The target is a bacterial Sel1 repeat family protein.

Target sequence: MILADYIAGEEANQRGDRQTAFQEFYAAAQKGDGRAYGKLGSMYLYGLGTKKDYHQAYIWFHMGYLTGERESERFRDAASSMMNRKEYLKAVDAAEIQRVKLNLGTEPPQQMPPKPNR

Starting nanobody, numbered sequentially rather than by an antibody scheme: QVQLQESGGGLVQAGGSLRLSCAASEHIFSTYDIGWFRQAPGKEREFVAAISRIFGIAYYADSVKGRFTISRDNAKRTQYLQMSSLKPEDTAVYYCAASRDLLGFLPGSDIDYWGQGTQVTVSS

A model of the two together, with the target as the first chain:
Amino acid sequence: MILADYIAGEEANQRGDRQTAFQEFYAAAQKGDGRAYGKLGSMYLYGLGTKKDYHQAYIWFHMGYLTGERESERFRDAASSMMNRKEYLKAVDAAEIQRVKLNLGTEPPQQMPPKPNR
Amino acid sequence: QVQLQESGGGLVQAGGSLRLSCAASEHIFSTYDIGWFRQAPGKEREFVAAISRIFGIAYYADSVKGRFTISRDNAKRTQYLQMSSLKPEDTAVYYCAASRDLLGFLPGSDIDYWGQGTQVTVSS
Repeated sequence: MILADYIAGEEANQRGDRQTAFQEFYAAAQKGDGRAYGKLGSMYLYGLGTKKDYHQAYIWFHMGYLTGERESERFRDAASSMMNRKEYLKAVDAAEIQRVKLNLGTEPPQQMPPKPNR
Repeated sequence: QVQLQESGGGLVQAGGSLRLSCAASEHIFSTYDIGWFRQAPGKEREFVAAISRIFGIAYYADSVKGRFTISRDNAKRTQYLQMSSLKPEDTAVYYCAASRDLLGFLPGSDIDYWGQGTQVTVSS
């Protein structure tokens, strides 16, 4: 169940079980739980519970961006900067495939004020 | 003027454990991501661990994975680094560090605030 996967991921994360946290956040993200997108992207970016993977990090940060998670845009762009042009173009194509799988729009659903920086 | 203050360093035998503390000002604790670096004699400062406020996830260098754990105590505005299964290679000055977000902990990035450092020595 979508809510159970995300919550199980949070619980595993709190106890430091990175492999379980990754597996549960991955499952939640694949089922369309947008709360998991940025977390999954960051786990790929830093290799937490999974092998470091800038291609996958790009994909999931892009999904986060499309759901209105403003911070995910910067992290997506950071992941792209770690890839050469050929790798980047493959990641863009893969992100489009994932967007379609998740039935997301091509732009964030609505404009929201950015979180205040402090 | 001190934004970050480490404590808890000391001498410990290999295989032992030690907990470091990083006390932060209210502004730093509430608005910055806090992490840890270390510097062994004659070596460059290296990333150890950080926790992201945005994603709520702790990140660790490969060299400390499975041995070190970050945690926070919001009431004390303190972040802890629990170190277990310590090795002589962990001997270093440990610094807490603050960045506006997790990207500051990537190689080549700038850290906004540094603590004074605390010495950890692991004997064989």

All structures and binding effects described here are computed, and none has been measured.

The predicted interaction with the target suffers greatly in the first mutant, which combines p.Phe55Ile and p.Tyr59Glu in CDR2. In the starting binder, Phe55 lies against target Gly38, Lys39, Ser42, Phe61 and Phe75, while Tyr59 hydrogen-bonds to target Ser42 and touches Tyr46 and Leu48. The mutant cannot be placed reliably. Losing both rings probably removes much of the packing, although the mutations cannot be judged separately.

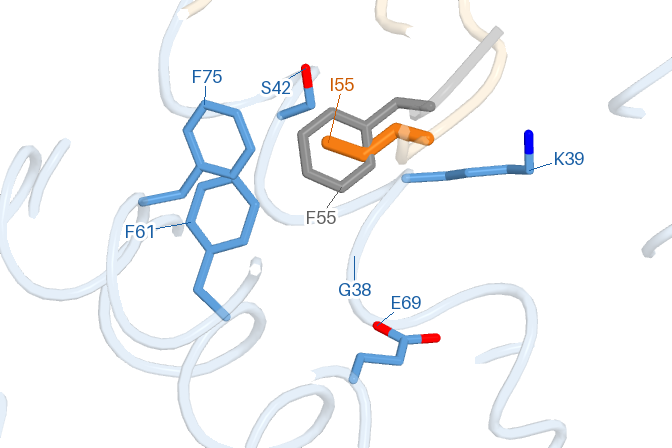
The p.Phe55Ile site with target Gly38, Lys39, Ser42, Phe61 and Phe75, showing the old side chain in gray, the new in orange and target residues in blue. In every panel, a dashed line is a polar contact in that particular model; the text counts only contacts that most of the models share.

Against the target, the CDR3 mutant p.Asp101Val is predicted to perform worse than the running best, still the starting design. Binder Asp101 forms a salt bridge with target Arg74 and touches Phe75. Valine cannot pair with that charge, which may explain the loss, but the mutant's position is too uncertain to assign contacts.

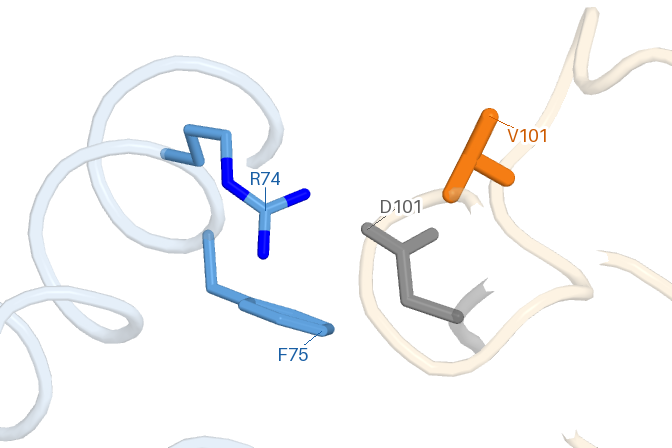
The p.Asp101Val mutant laid onto the earlier design's pose, beside target Arg74 and Phe75.

Under p.Ile57Ser in CDR2, modelled binding is worse. Binder Ile57 rests against target Lys39 and Met43, whose side chains both offer nonpolar surface. The mutant has no dependable pose, and a small, polar serine presumably leaves that surface poorly covered.

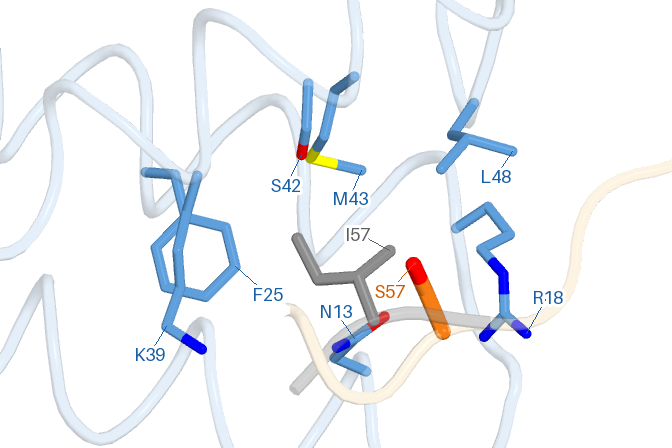
The p.Ile57Ser site with target Lys39, Ser42 and Met43.

With p.Phe55Trp and p.Ala58Val in CDR2 and p.Leu106Ile in CDR3, predicted affinity increases, and this mutant becomes the running best. Binder Trp55 keeps the backbone hydrogen bond to target Lys39 and, though it no longer packs against that residue, extends to Glu69, Glu71 and Ser72. Whereas Ala58 only grazes target Asn13 and Leu48, Val58 meets Asn13 and Gln14 and hydrogen-bonds to Asn13 through its backbone. Residue 106 loses its contact with target Tyr46. The binder also shifts, giving up the contacts of its Tyr59 with Ser42 and the salt bridge from its Asp101 to Arg74. The new fit apparently outweighs these losses, but no single mutation can be credited.

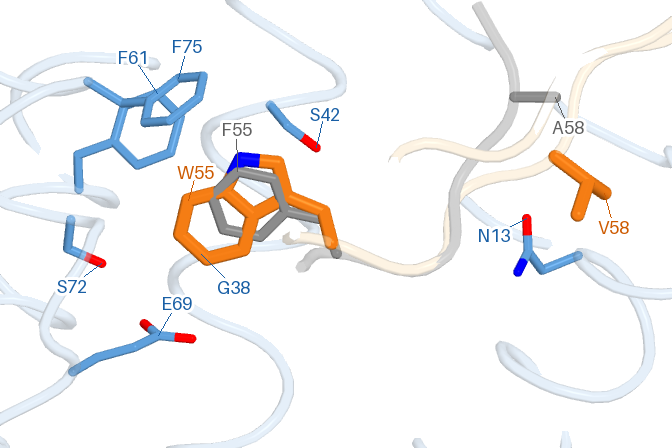
The p.Phe55Trp and p.Ala58Val sites with target Asn13, Ser42, Phe61, Glu69, Ser72 and Phe75.

Bearing p.Ile57His in CDR2 and p.Gly104Ile in CDR3, the binder is expected to bind much less strongly. Its Ile57 contacts target Lys39 and Met43, whereas Gly104 has no consistent partner, and the mutant yields no trustworthy pose. Histidine may suit the nonpolar patch poorly, as serine seems to, or replacing the flexible glycine may distort CDR3.

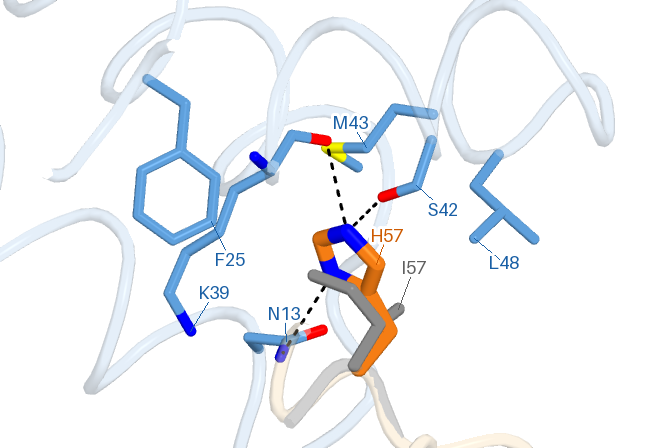
The p.Ile57His site with target Lys39, Ser42 and Met43.

The computed interaction is essentially unaffected by the reversion p.Trp55Phe, and the running best keeps tryptophan. Binder Phe55 gives up target Glu69, Glu71 and Ser72 but regains packing with Lys39. Elsewhere, binder Tyr60 gains a hydrogen bond to the backbone of target Gln14, and binder Lys65 meets Gly16. Either ring appears adequate here, so the larger one is unlikely to account by itself for the earlier gain.

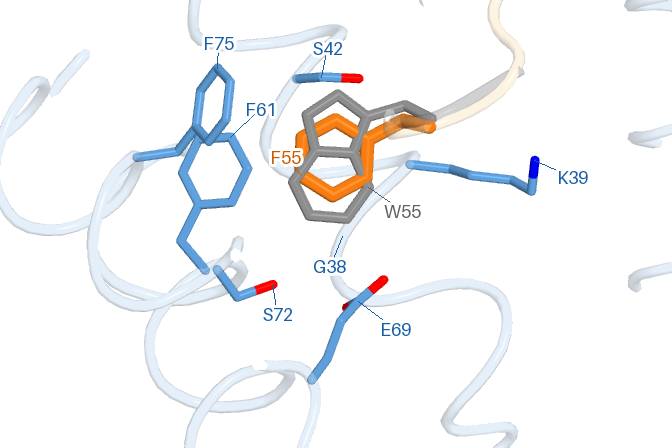
The p.Trp55Phe site with target Gly38, Lys39, Phe61, Glu69, Ser72 and Phe75.

In the model, the CDR3 mutant p.Leu103Gln performs better than the running best and replaces it. Binder Leu103, which originally lies against target Arg74, Phe75 and Ala78, only brushes Tyr46 in the shifted pose. Gln103 makes fuller contact with that tyrosine. Its amide may also tolerate a partly exposed position better than leucine does, though no new hydrogen bond is seen.

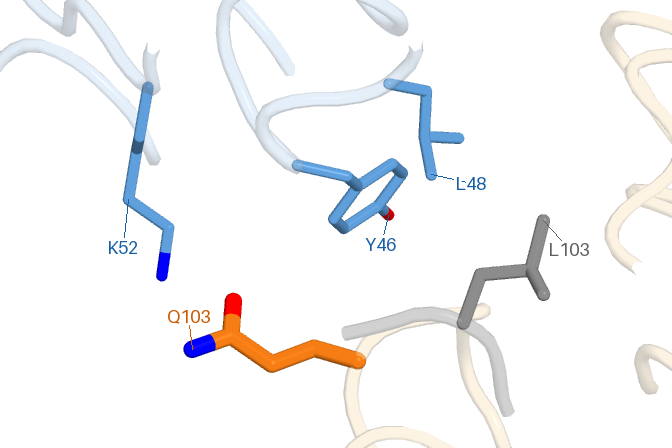
The p.Leu103Gln site with target Tyr46, Leu48 and Lys52.

Under p.Tyr59Ala in CDR2 together with p.Asp101Gly and p.Leu102Trp in CDR3, predicted binding is worse. Binder Tyr59 now lies against target Arg18 and Leu48, and alanine retains only a faint contact with Arg18. Residue 101 is marginal to target Tyr46 before and after. Binder Trp102 keeps the leucine's contact with Tyr46, adds a backbone hydrogen bond to it and reaches Leu48, while Trp55 gains packing with target Lys39. Removal of the tyrosine ring is a plausible cause of the decline, although glycine could also loosen CDR3.

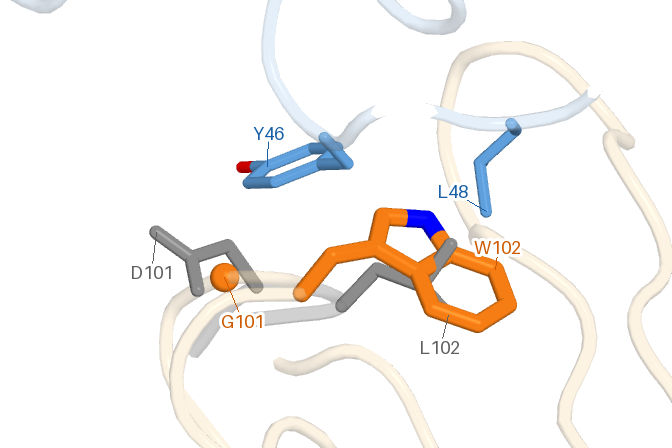
The p.Leu102Trp and p.Asp101Gly sites with target Tyr46 and Leu48.

When p.Trp55Phe is made in the running best that carries Gln103, predicted affinity decreases. As before, the smaller ring loses target Glu69, Glu71 and Ser72 and picks up Lys39, but this time no contacts are gained elsewhere. That difference may explain why a previously neutral exchange is now costly.

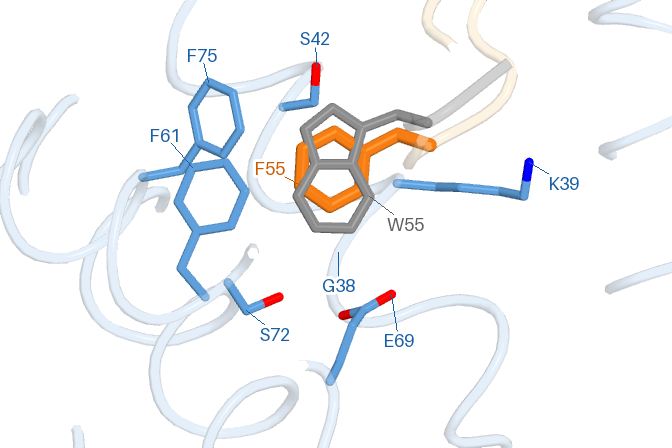
The p.Trp55Phe site in the Gln103 background, with target Lys39, Phe61, Glu69, Ser72 and Phe75.

Bearing p.Leu102Ile in CDR3, the binder is predicted to bind less strongly. Both isomers contact target Tyr46, and binder Lys65 even gains a hydrogen bond to the backbone of target Gly16, so the contacts do not explain the loss. Branching closer to the backbone may make isoleucine a poorer fit.

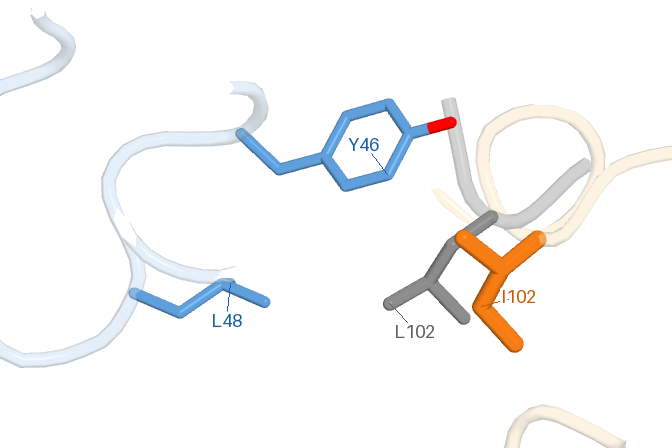
The p.Leu102Ile site with target Tyr46 and Leu48.

The modelled interaction benefits from p.Leu102Phe, which is carried into the running best. The partner of this binder residue remains target Tyr46. A flat aromatic ring probably packs against the tyrosine better than either leucine or isoleucine. The earlier tryptophan does not contradict this reading, since it is accompanied by other mutations.

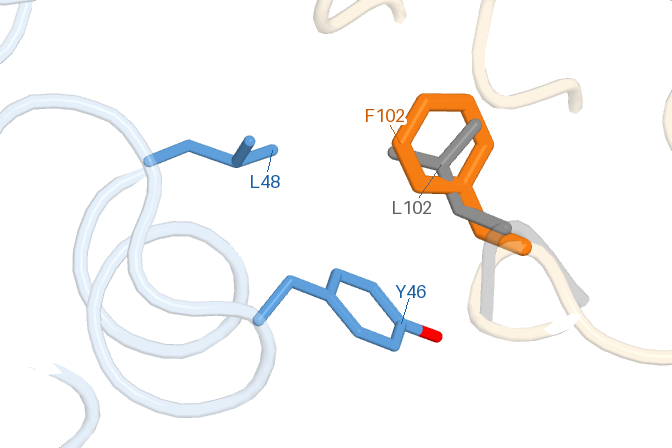
The p.Leu102Phe site with target Tyr46 and Leu48.

The mutant combining p.Ile57Leu, p.Asp101Tyr and p.Ile106Leu is computed to perform worse than the running best. Binder Leu57 preserves the contacts with target Lys39 and Met43, and residue 106, by now back against target Tyr46, stays there as leucine. Binder Tyr101 reaches target Phe75, whereas the aspartate only skims Tyr46. Elsewhere, binder Val58 gains target Gln14, but Tyr59 loses Leu48. That lost hydrophobic contact may matter, though it cannot be traced to a particular mutation.

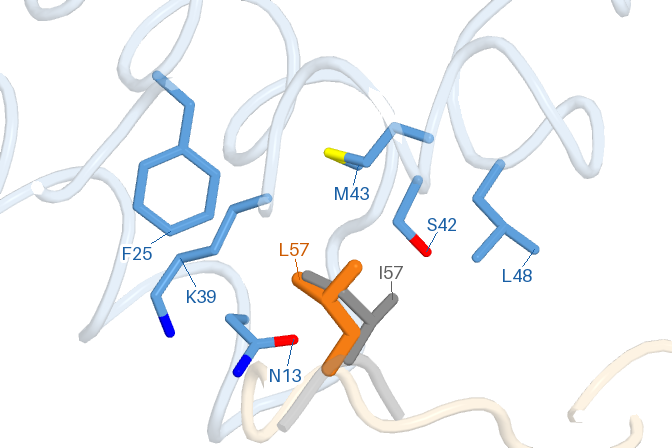
The p.Ile57Leu site with target Lys39, Met43 and Leu48.

Under the combined reversions p.Trp55Phe, p.Val58Ala and p.Phe102Leu, predicted binding is far worse. In the running best, Trp55 fills the site around target Phe61 and Phe75, Val58 holds Asn13, and Phe102 covers Tyr46. With all of them made smaller, no credible pose emerges. Leucine at 102 is already known to be less favored, and thinner packing at the other sites may compound the loss.

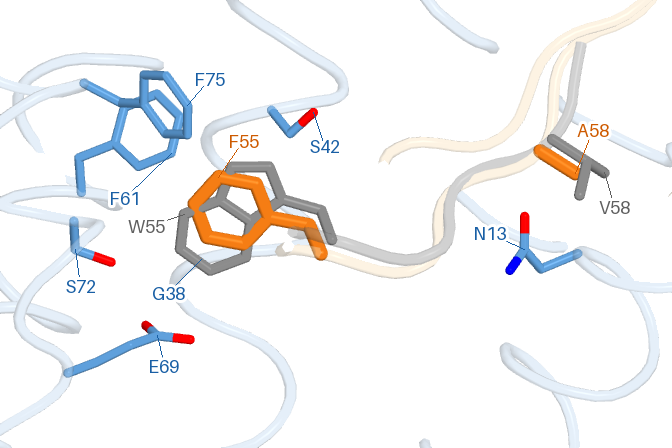
The p.Trp55Phe and p.Val58Ala sites with target Asn13, Ser42, Phe61, Glu69 and Phe75.

With p.Ile54Val and p.Trp55Phe together in CDR2, affinity is expected to increase, and both mutations enter the running best. Binder Val54 keeps the isoleucine's contact with target Glu71 and adds Phe75. Binder Phe55 lies against target Gly38, Lys39, Phe61, Glu69 and Phe75 and retains the backbone hydrogen bond to Lys39, while losing Ser42, Glu71 and Ser72. Because p.Trp55Phe alone is neutral or unfavorable in earlier backgrounds, the smaller neighbors may fit well as a pair, but valine is not tested separately.

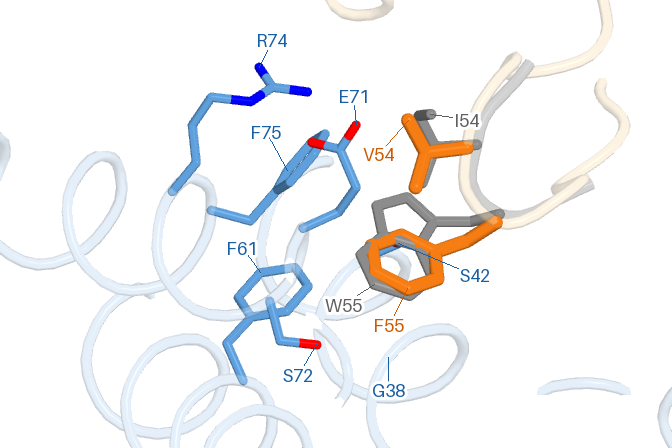
The p.Ile54Val and p.Trp55Phe sites with target Gly38, Phe61, Glu71, Arg74 and Phe75.

Bearing p.Ser52Thr in CDR2, the binder is modelled to bind less strongly. Its Ser52 has no lasting contact with the target, whereas Thr52 touches Tyr46. Target Leu48 gains contact with binder Ile57 but loses Ile106. The added methyl group may crowd the region around Tyr46 and disturb the CDR3 packing.

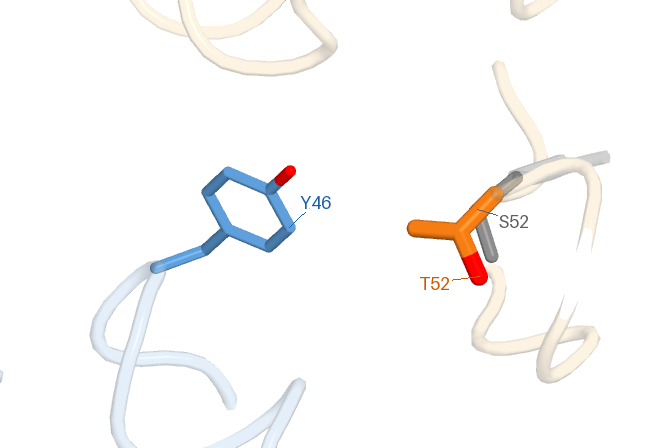
The p.Ser52Thr site with target Tyr46.

The predicted interaction suffers greatly with p.Val58Leu and p.Tyr59Trp in CDR2. Binder Leu58 keeps the packing and backbone hydrogen bond with target Asn13 and adds Gln14. Binder Trp59 stays against target Arg18 but loses Leu48, as does Ile106. New contacts from binder Phe55 to target Ser42 and from Phe102 to Leu48 evidently do not compensate. The bulkier pair may unsettle the packing around Leu48, although the contacts only partly explain so large a decline.

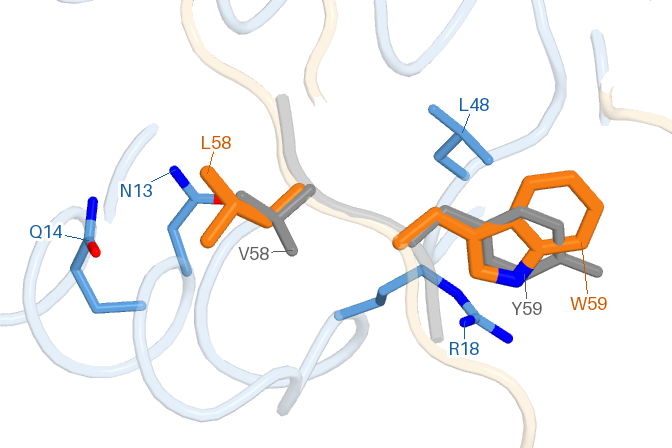
The p.Val58Leu and p.Tyr59Trp sites with target Asn13, Gln14, Arg18 and Leu48.

The best design overall carries p.Ile54Val, p.Ala58Val, p.Leu102Phe, p.Leu103Gln and p.Leu106Ile, with position 55 restored to phenylalanine. It is predicted to bind far better than the starting nanobody, and its interface is modelled with confidence.

Final sequence: QVQLQESGGGLVQAGGSLRLSCAASEHIFSTYDIGWFRQAPGKEREFVAAISRVFGIVYYADSVKGRFTISRDNAKRTQYLQMSSLKPEDTAVYYCAASRDFQGFIPGSDIDYWGQGTQVTVSS

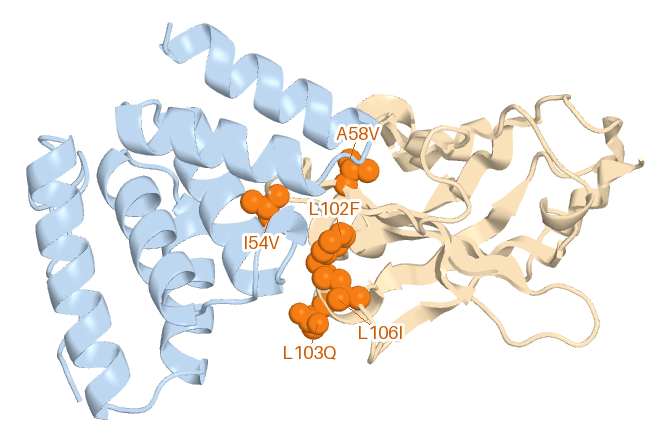
The final complex, with the target in pale blue, the binder in pale orange and side chains that differ from the start as orange spheres.

For this largely helical site, the predictions favor closely fitted nonpolar and aromatic side chains, supported by backbone hydrogen bonds from binder residues 55, 56 and 58 to target Lys39 and Asn13. CDR2 carries most of the interface. It is best served by an aromatic residue at 55 against target Gly38, Lys39, Phe61 and Phe75, preferably phenylalanine beside Val54, along with isoleucine at 57 against Lys39 and Met43, valine at 58 against Asn13, and tyrosine at 59 across Arg18 and Leu48. In CDR3, phenylalanine is favored at 102 against target Tyr46, with Ile106 covering Tyr46 and Leu48. Glutamine is preferred to leucine at 103, although it is not among the final contacts.

The predictions disfavor threonine at binder position 52, serine at 57 and isoleucine at 102. Replacing Tyr59 or Gly104 also warrants caution, although that evidence comes only from combined mutations. Valine at 101 is unfavorable in the starting pose, yet the best design does without the salt bridge from Asp101 to target Arg74. Binder Arg53 sits close to that same arginine, a possible repulsion that remains untested.